A phenylalanine sits on a short strand near the start of the target, a HAD family hydrolase from Bacillales. Around it lie other hydrophobic side chains, a helix and several loops, and together they form the site for a 63-residue minibinder. Every structure and binding outcome described here is a computer prediction, not a measurement.

Target sequence: MDSIIFDLDGTIWDSIDTVLVAWNSVIKEDDRKEGKLTRKDFEGTMGLQMDEISRRLFPDLTEEQRQQLVEECRKAEAHFLGIHGGELYENAEKVLEELSQKYKLFIVSNCQEGYIEVFYKYHKLEKYFLDFENPGRTGLSKGENIKLIIERNHLQPGICR

Starting binder: MTEEEKKLKEHVEEILKLLEKLFKNSPKKKASFSFVVVDSGHDQAVQVTVKNGEIEIYPFKYN

Modelled complex:
Amino acid sequence: MDSIIFDLDGTIWDSIDTVLVAWNSVIKEDDRKEGKLTRKDFEGTMGLQMDEISRRLFPDLTEEQRQQLVEECRKAEAHFLGIHGGELYENAEKVLEELSQKYKLFIVSNCQEGYIEVFYKYHKLEKYFLDFENPGRTGLSKGENIKLIIERNHLQPGICR
Amino acid sequence: MTEEEKKLKEHVEEILKLLEKLFKNSPKKKASFSFVVVDSGHDQAVQVTVKNGEIEIYPFKYN
Repeated sequence: MDSIIFDLDGTIWDSIDTVLVAWNSVIKEDDRKEGKLTRKDFEGTMGLQMDEISRRLFPDLTEEQRQQLVEECRKAEAHFLGIHGGELYENAEKVLEELSQKYKLFIVSNCQEGYIEVFYKYHKLEKYFLDFENPGRTGLSKGENIKLIIERNHLQPGICR
Repeated sequence: MTEEEKKLKEHVEEILKLLEKLFKNSPKKKASFSFVVVDSGHDQAVQVTVKNGEIEIYPFKYN
């Protein structure tokens, strides 16, 4: 046993409050009949890719309207997370430090490109992780991204080069 | 259970003991989280899911 591949959201940090503020700063009254997003709205979408998330959150918009709105929400999200970060769970850095002494650590999460980098930069935790991946960068499923991390970091027998 | 599977389970339990520190004082962490543990020496991996204090361990399939 030599490696752990973490999910990011709900495992290491809770970004939902910051993401809610960011998305709600963009969403207009006509974009959603239920009004502003809540924590429960985002919690119900955890693990889904962005296209399915947008269909669930904005069912009355056209696909073009959803794509435009999500792009604006992503920009606001990156900005707000860069300023405020998320909420690290208590002892997060201590646990990561202890684990990194025994295991190689990685992140694979269903998130947009740039999201993991903001987590690293704001919380200064990049030093504990050797690599990361997400579908926003690769277009691949979570399982395919985990395989990619395993292969390019030589976590399989006989692949060390 | 093979010796390789026993060793894998022991490592998972050690990892979960350390991760317990994240969850002791957070009511929000009674929800779910997951991670994958890789054993490169035996070309195997498992997905570990914790949901409402229940631990599930699945063989991770690369495909």

That phenylalanine is target F6. The binder's first helix lies across it and target I4, A92, V95 and L99, while the binder's first strand pairs with the backbone of target S3 and I5. Each round mutates the best design so far, and mutations always refer to the binder.

## Round 1: L22I and F35E

The short version for L22I with F35E: much worse predicted binding. Originally, helix residue L22 rests against target A92 and V95, and strand residue F35 against target I4 and F6. The variant cannot be placed confidently, so its contacts are unknown. Burying a charge among hydrophobic residues is a plausible cause, though L22I may contribute.

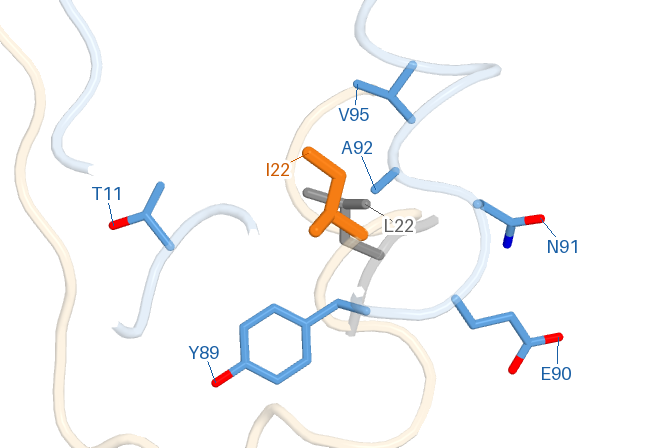
L22I near target Y89, A92 and V95, with the old side chain gray, the new one orange and target residues blue. Only one of the repeated predictions is pictured each time, with dashes for its possible hydrogen bonds; the text goes by what most predictions agree on, which may be fewer bonds.

## Round 2: F35D and S40V

Against the best design so far, the F35D and S40V variant loses heavily on predicted affinity. Again no reliable pose emerges. Valine lacks the hydroxyl with which loop residue S40 hydrogen-bonds to target D2, but the theme shared with round 1 is an acid at 35, which suggests that this hydrophobic patch rejects charge.

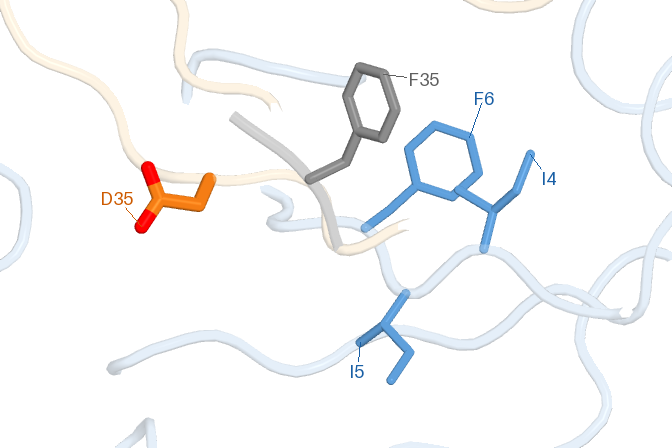
F35D with target I4, I5 and F6.

## Round 3: L22F and Y62Q

Modelled binding after L22F and Y62Q remains comparable. The larger F22 keeps target A92 and V95 and also reaches Y89, E90 and N91. In the binder's tail, Y62 leans on target K147 and I150, whereas glutamine only grazes K147. A gain and a loss may cancel, and the starting design stays.

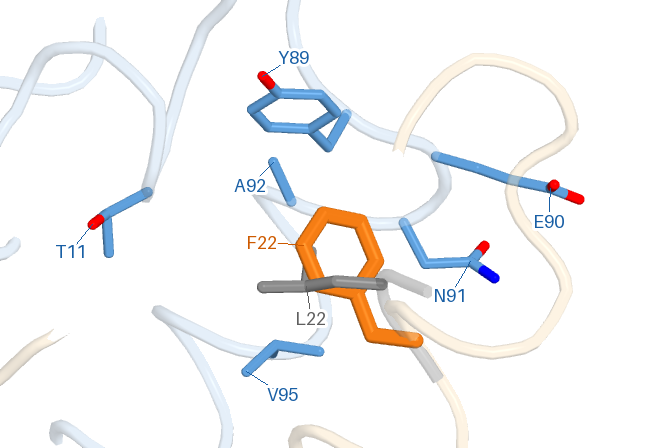
L22F with target Y89, E90, N91, A92 and V95.

## Round 4: S32T and N63Q

The S32T and N63Q variant looks, in the prediction, like neither a better nor a worse binder. S32, on the strand, only brushes target G10, and the terminal N63 only brushes target K147. Neither replacement makes a lasting contact, so these conservative changes probably have little to gain or lose.

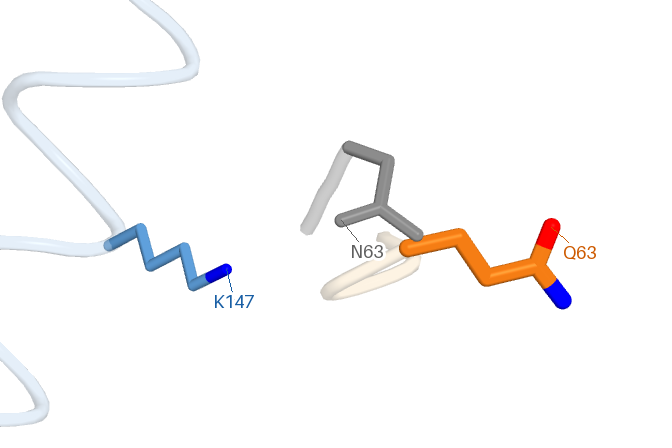
N63Q near target K147.

## Round 5: I15V and S40A

The short version for I15V with S40A: no change is expected. In the helix, the smaller V15 still meets target I4 and Y103. A40 gives up serine's side-chain hydrogen bond to target D2 and its contact with L155, but keeps the backbone bond to D2. The hydroxyl appears dispensable.

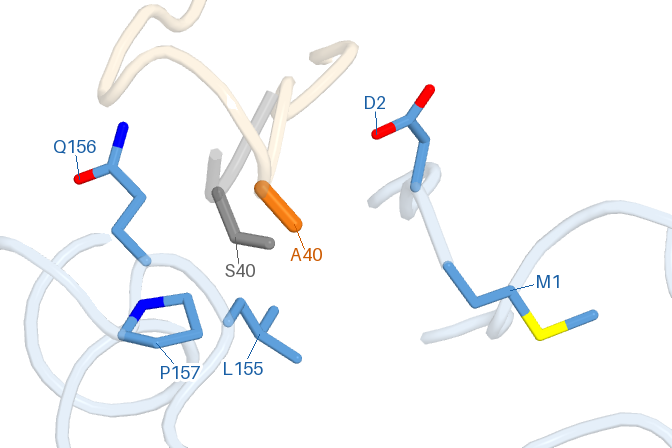
S40A with target M1, D2 and L155.

## Round 6: L19A and F23R

Against the best design so far, the L19A and F23R variant ties on predicted affinity. In the helix, L19 touches target F6 and F23 skims target T11, but neither replacement holds a contact. Binder I15 and L22 also lose packing, while P27 gains target Y89 and D39 bonds to target M1. The contacts do not readily explain the tie.

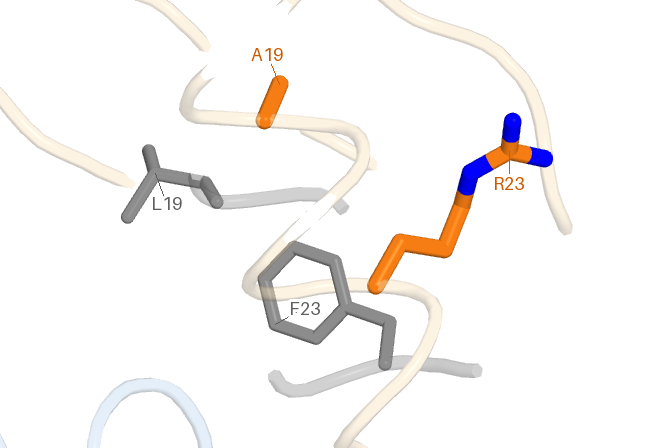
L19A and F23R, with the old binder laid onto the new pose and no target residue close enough to draw.

## Round 7: L18H and S40V

Computed binding after L18H and S40V stays comparable. Helix residue 18 keeps its contact with target L99 and, as histidine, adds a hydrogen bond to E98. V40 trades serine's side-chain bond to target D2 for packing on M1. Its tolerance here points further toward F35D as the problem in round 2.

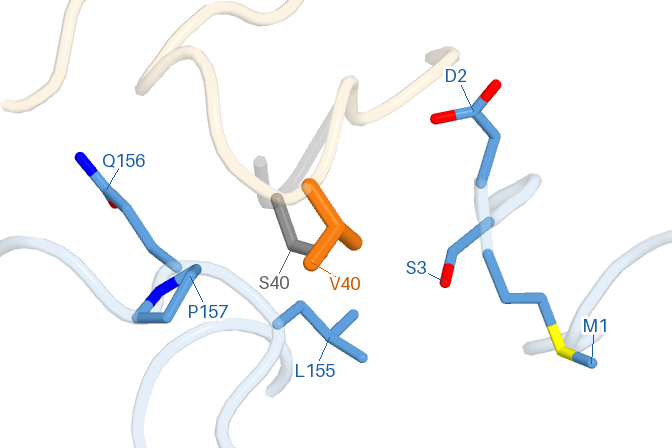
S40V with target M1, D2 and L155.

## Round 8: D39E and F60L

The D39E and F60L variant is predicted to be a better binder than the best design so far. Loop residue 39 shifts its packing from target M1 to D2, though it remains an acid beside an acid. In the tail, F60 packs against target I146, while leucine only brushes I146 and I150.

Elsewhere, binder V36 gains target I5, and V38 and H42 engage target Q156. The benefit may come from this reseating of the strand and loop, but neither mutation can be credited alone. Both are carried forward.

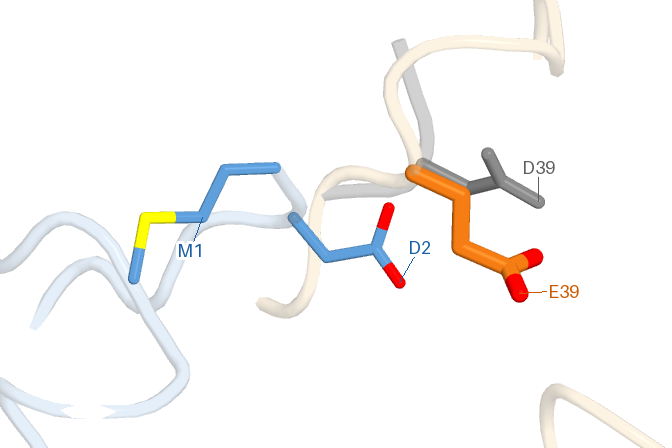
D39E with target M1 and D2.

## Round 9: S26V and H42S

The short version for S26V with H42S: no change in modelled binding. Loop residue S26 has only a glancing contact with target Y89, which valine loses. In the loop after the strand, S42 makes the same backbone hydrogen bond to target Q156 as histidine, so that bond evidently does not need the ring.

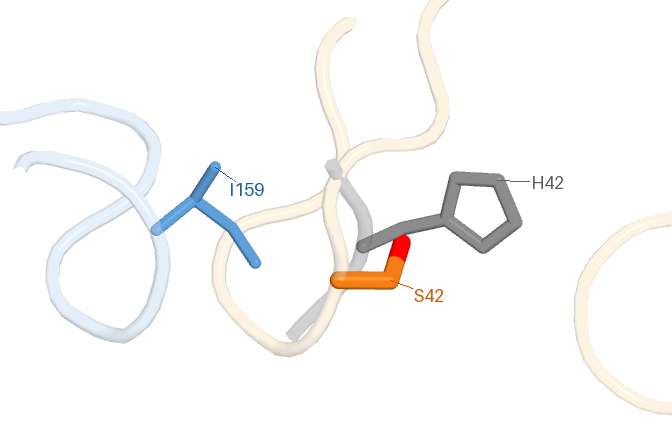
H42S near target I159.

## Round 10: F23L and E39D

Against the best design so far, the F23L and E39D variant loses on predicted affinity. F23 now packs on target Y89, and leucine does not. The shorter D39 leaves target D2 and just grazes Q156, while binder H42 loses its bond to Q156. This fits a preference for glutamate at 39, although F23L could also be responsible.

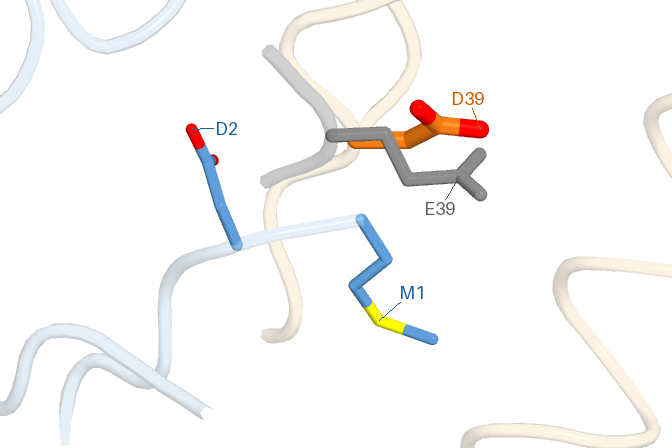
E39D with target M1 and D2.

## Round 11: L19M and K29R

Predicted binding after L19M and K29R improves. M19 packs against target F6, as leucine does. The clearer change is in the loop after the helix, where K29 by now has no stable contact. R29 hydrogen-bonds to the backbone of target G10 and T11 and lies against T11 and Y89.

Arginine's broad, flat tip can donate to several backbone carbonyls at once, making it the likelier contributor, though it is not tested alone. Both mutations are kept.

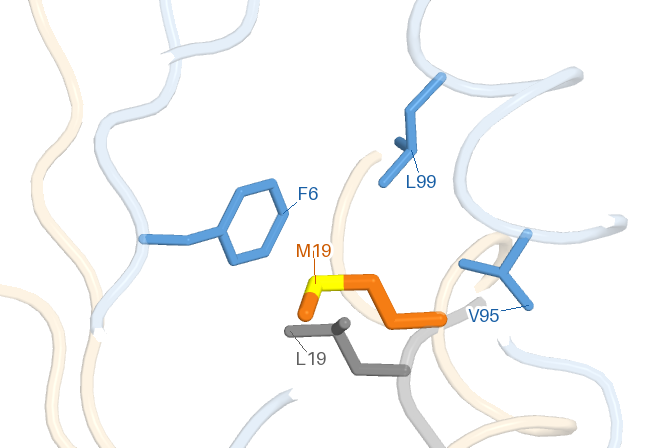
L19M with target F6, V95 and L99.

## Round 12: R29V and H42L

The R29V and H42L variant looks like a worse binder in the prediction. V29 still touches target Y89 but cannot supply arginine's hydrogen bonds to G10 and T11. L42 also loses the backbone bond to target Q156, merely skimming Q156 and I159. Either loss could account for the predicted drop.

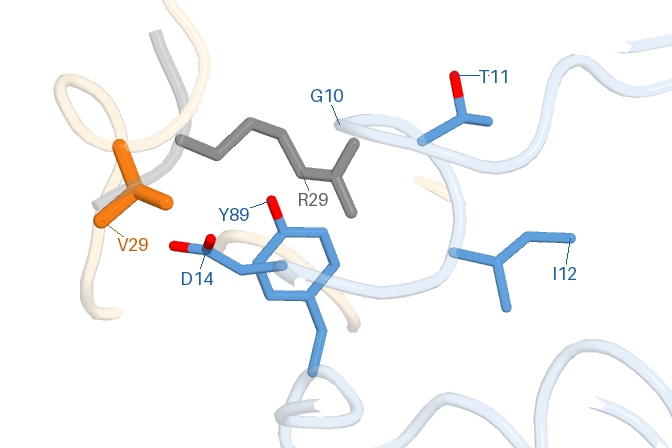
R29V with target G10, T11 and Y89.

## Round 13: L22M and F35V

The short version for L22M with F35V: computed binding is about the same. M22 covers the same target Y89, A92 and V95 as leucine. V35 keeps phenylalanine's contact with target I4 and also touches F6. Set beside the acids tried earlier, this suggests that position 35 needs hydrophobic character more than an aromatic ring.

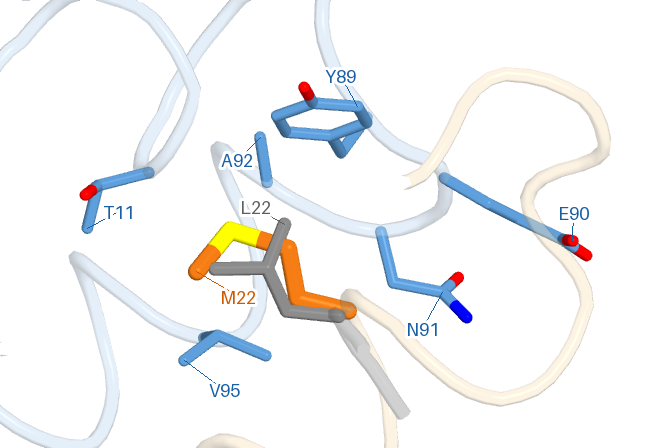
L22M with target Y89, A92 and V95.

## Round 14: K28R and R29I

Against the best design so far, the K28R and R29I variant is computed to lose on affinity. Loop residue 28 exchanges salt bridges with target D17 and E87 for one with D14, and remains near the like-charged target R39. I29 retains target Y89 but loses the bonds to G10 and T11. That loss echoes round 12 and strengthens the case for arginine at 29.

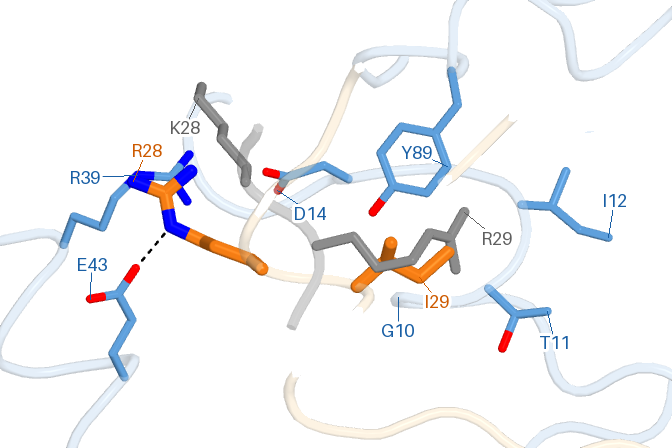
K28R and R29I with target G10, T11, D14, R39 and Y89.

## Round 15: K21S and S40E

Modelled binding after K21S and S40E improves. Helix residue K21 only flits past target E90, N91, V95 and E98, whereas S21 settles against N91 and bonds to it through the backbone. E40 keeps serine's contacts with target D2 and P157 and adds a hydrogen bond to the backbone of M1.

A small residue may let the helix sit closer, and glutamate may suit the target's positively charged amino terminus. Their shares cannot be separated, and both are carried forward.

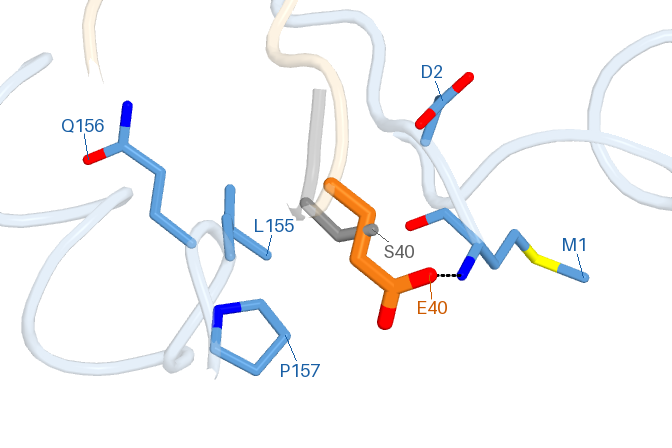
S40E with target M1, D2 and P157.

## Round 16: L22I and L60F

The L22I and L60F variant is expected to be a worse binder than the best design so far. I22 meets the same target Y89, A92 and V95. F60 adds target G143 to I146, but binder Y62 loses target I150. The ring may displace the tail, or isoleucine, which branches close to the backbone, may suit the helix poorly. The contacts leave this unresolved.

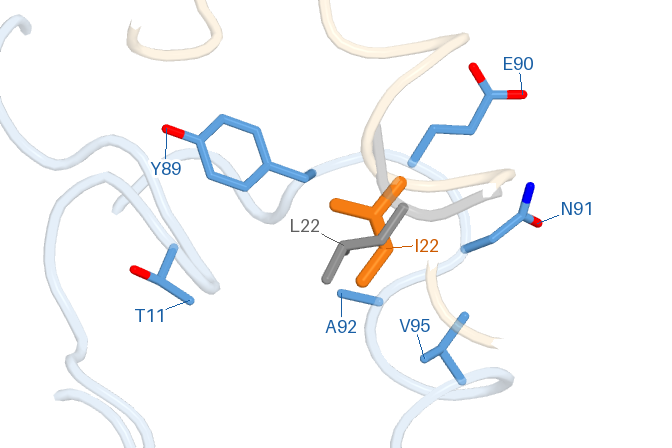
L22I with target Y89, A92 and V95.

## Round 17: N25K and V38Y

The short version for N25K with V38Y: predicted binding is far weaker. Loop residue N25 rests on target E90, and lysine loses that contact despite its opposite charge. On the strand, Y38 keeps valine's pairing with target S3 and packing on I150, L155 and Q156, even adding a bond to the Q156 backbone. However, binder E40 loses target P157 and H42 loses Q156. Tyrosine may crowd that loop, though the contacts hardly explain so large a drop.

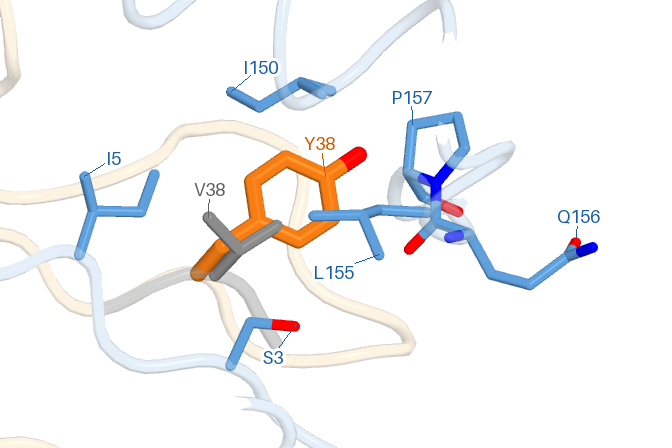
V38Y with target S3, I150, L155 and Q156.

## Round 18: F35H and Y62L

Against the best design so far, the F35H and Y62L variant loses badly on predicted affinity. F35 packs on target I4 and Y62 on target K147 and I150, but the variant yields no trustworthy pose. Since a design with glutamine at 62 holds level in round 3, suspicion falls mainly on another polar residue at 35.

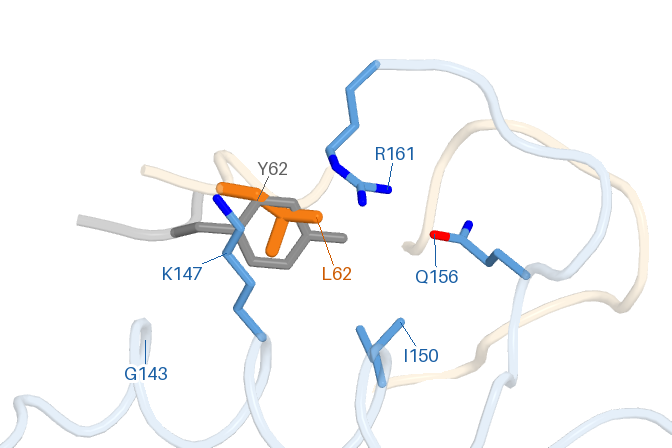
Y62L with target G143, K147 and I150.

## What this target wants

The best design overall comes from round 15 and carries L19M, K21S, K29R, D39E, S40E and F60L. It is predicted to bind far better than the start, with a confidently modelled interface.

Final binder: MTEEEKKLKEHVEEILKLMESLFKNSPKRKASFSFVVVEEGHDQAVQVTVKNGEIEIYPLKYN

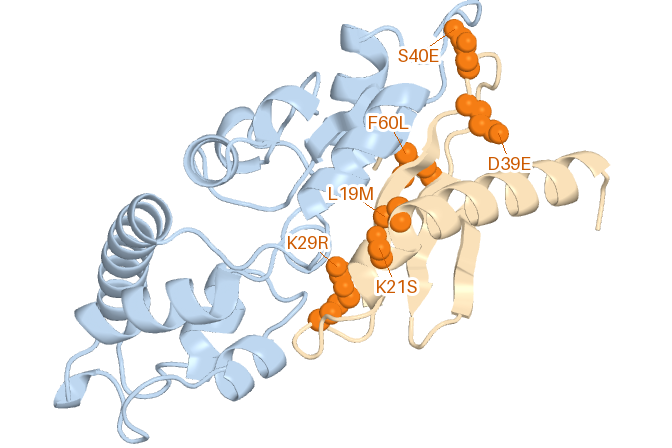
The final complex, with the target pale blue, the binder pale orange and side chains that differ from the start as orange spheres.

The predictions favor a hydrophobic helix face, with binder I15, L18, M19 and L22 covering target I4, F6, Y89, A92, V95, L99 and Y103, although several substitutions there are tolerated. Beside it, binder V36 and V38 pair with the target's strand, and position 35 favors a nonpolar side chain such as phenylalanine or valine.

At the edges, they favor arginine at binder position 29 to bond with the backbone of target G10 and T11. Serine at 21, glutamates at 39 and 40 near the target's amino terminus, and leucine at 60 against target I146 all belong to favored pairs, without individual proof.

Above all, the predictions argue against acidic or polar residues at 35. They also disfavor branched hydrophobic residues at 29 and, less certainly, isoleucine at 22 and the combination of lysine at 25 with a bulky tyrosine at 38.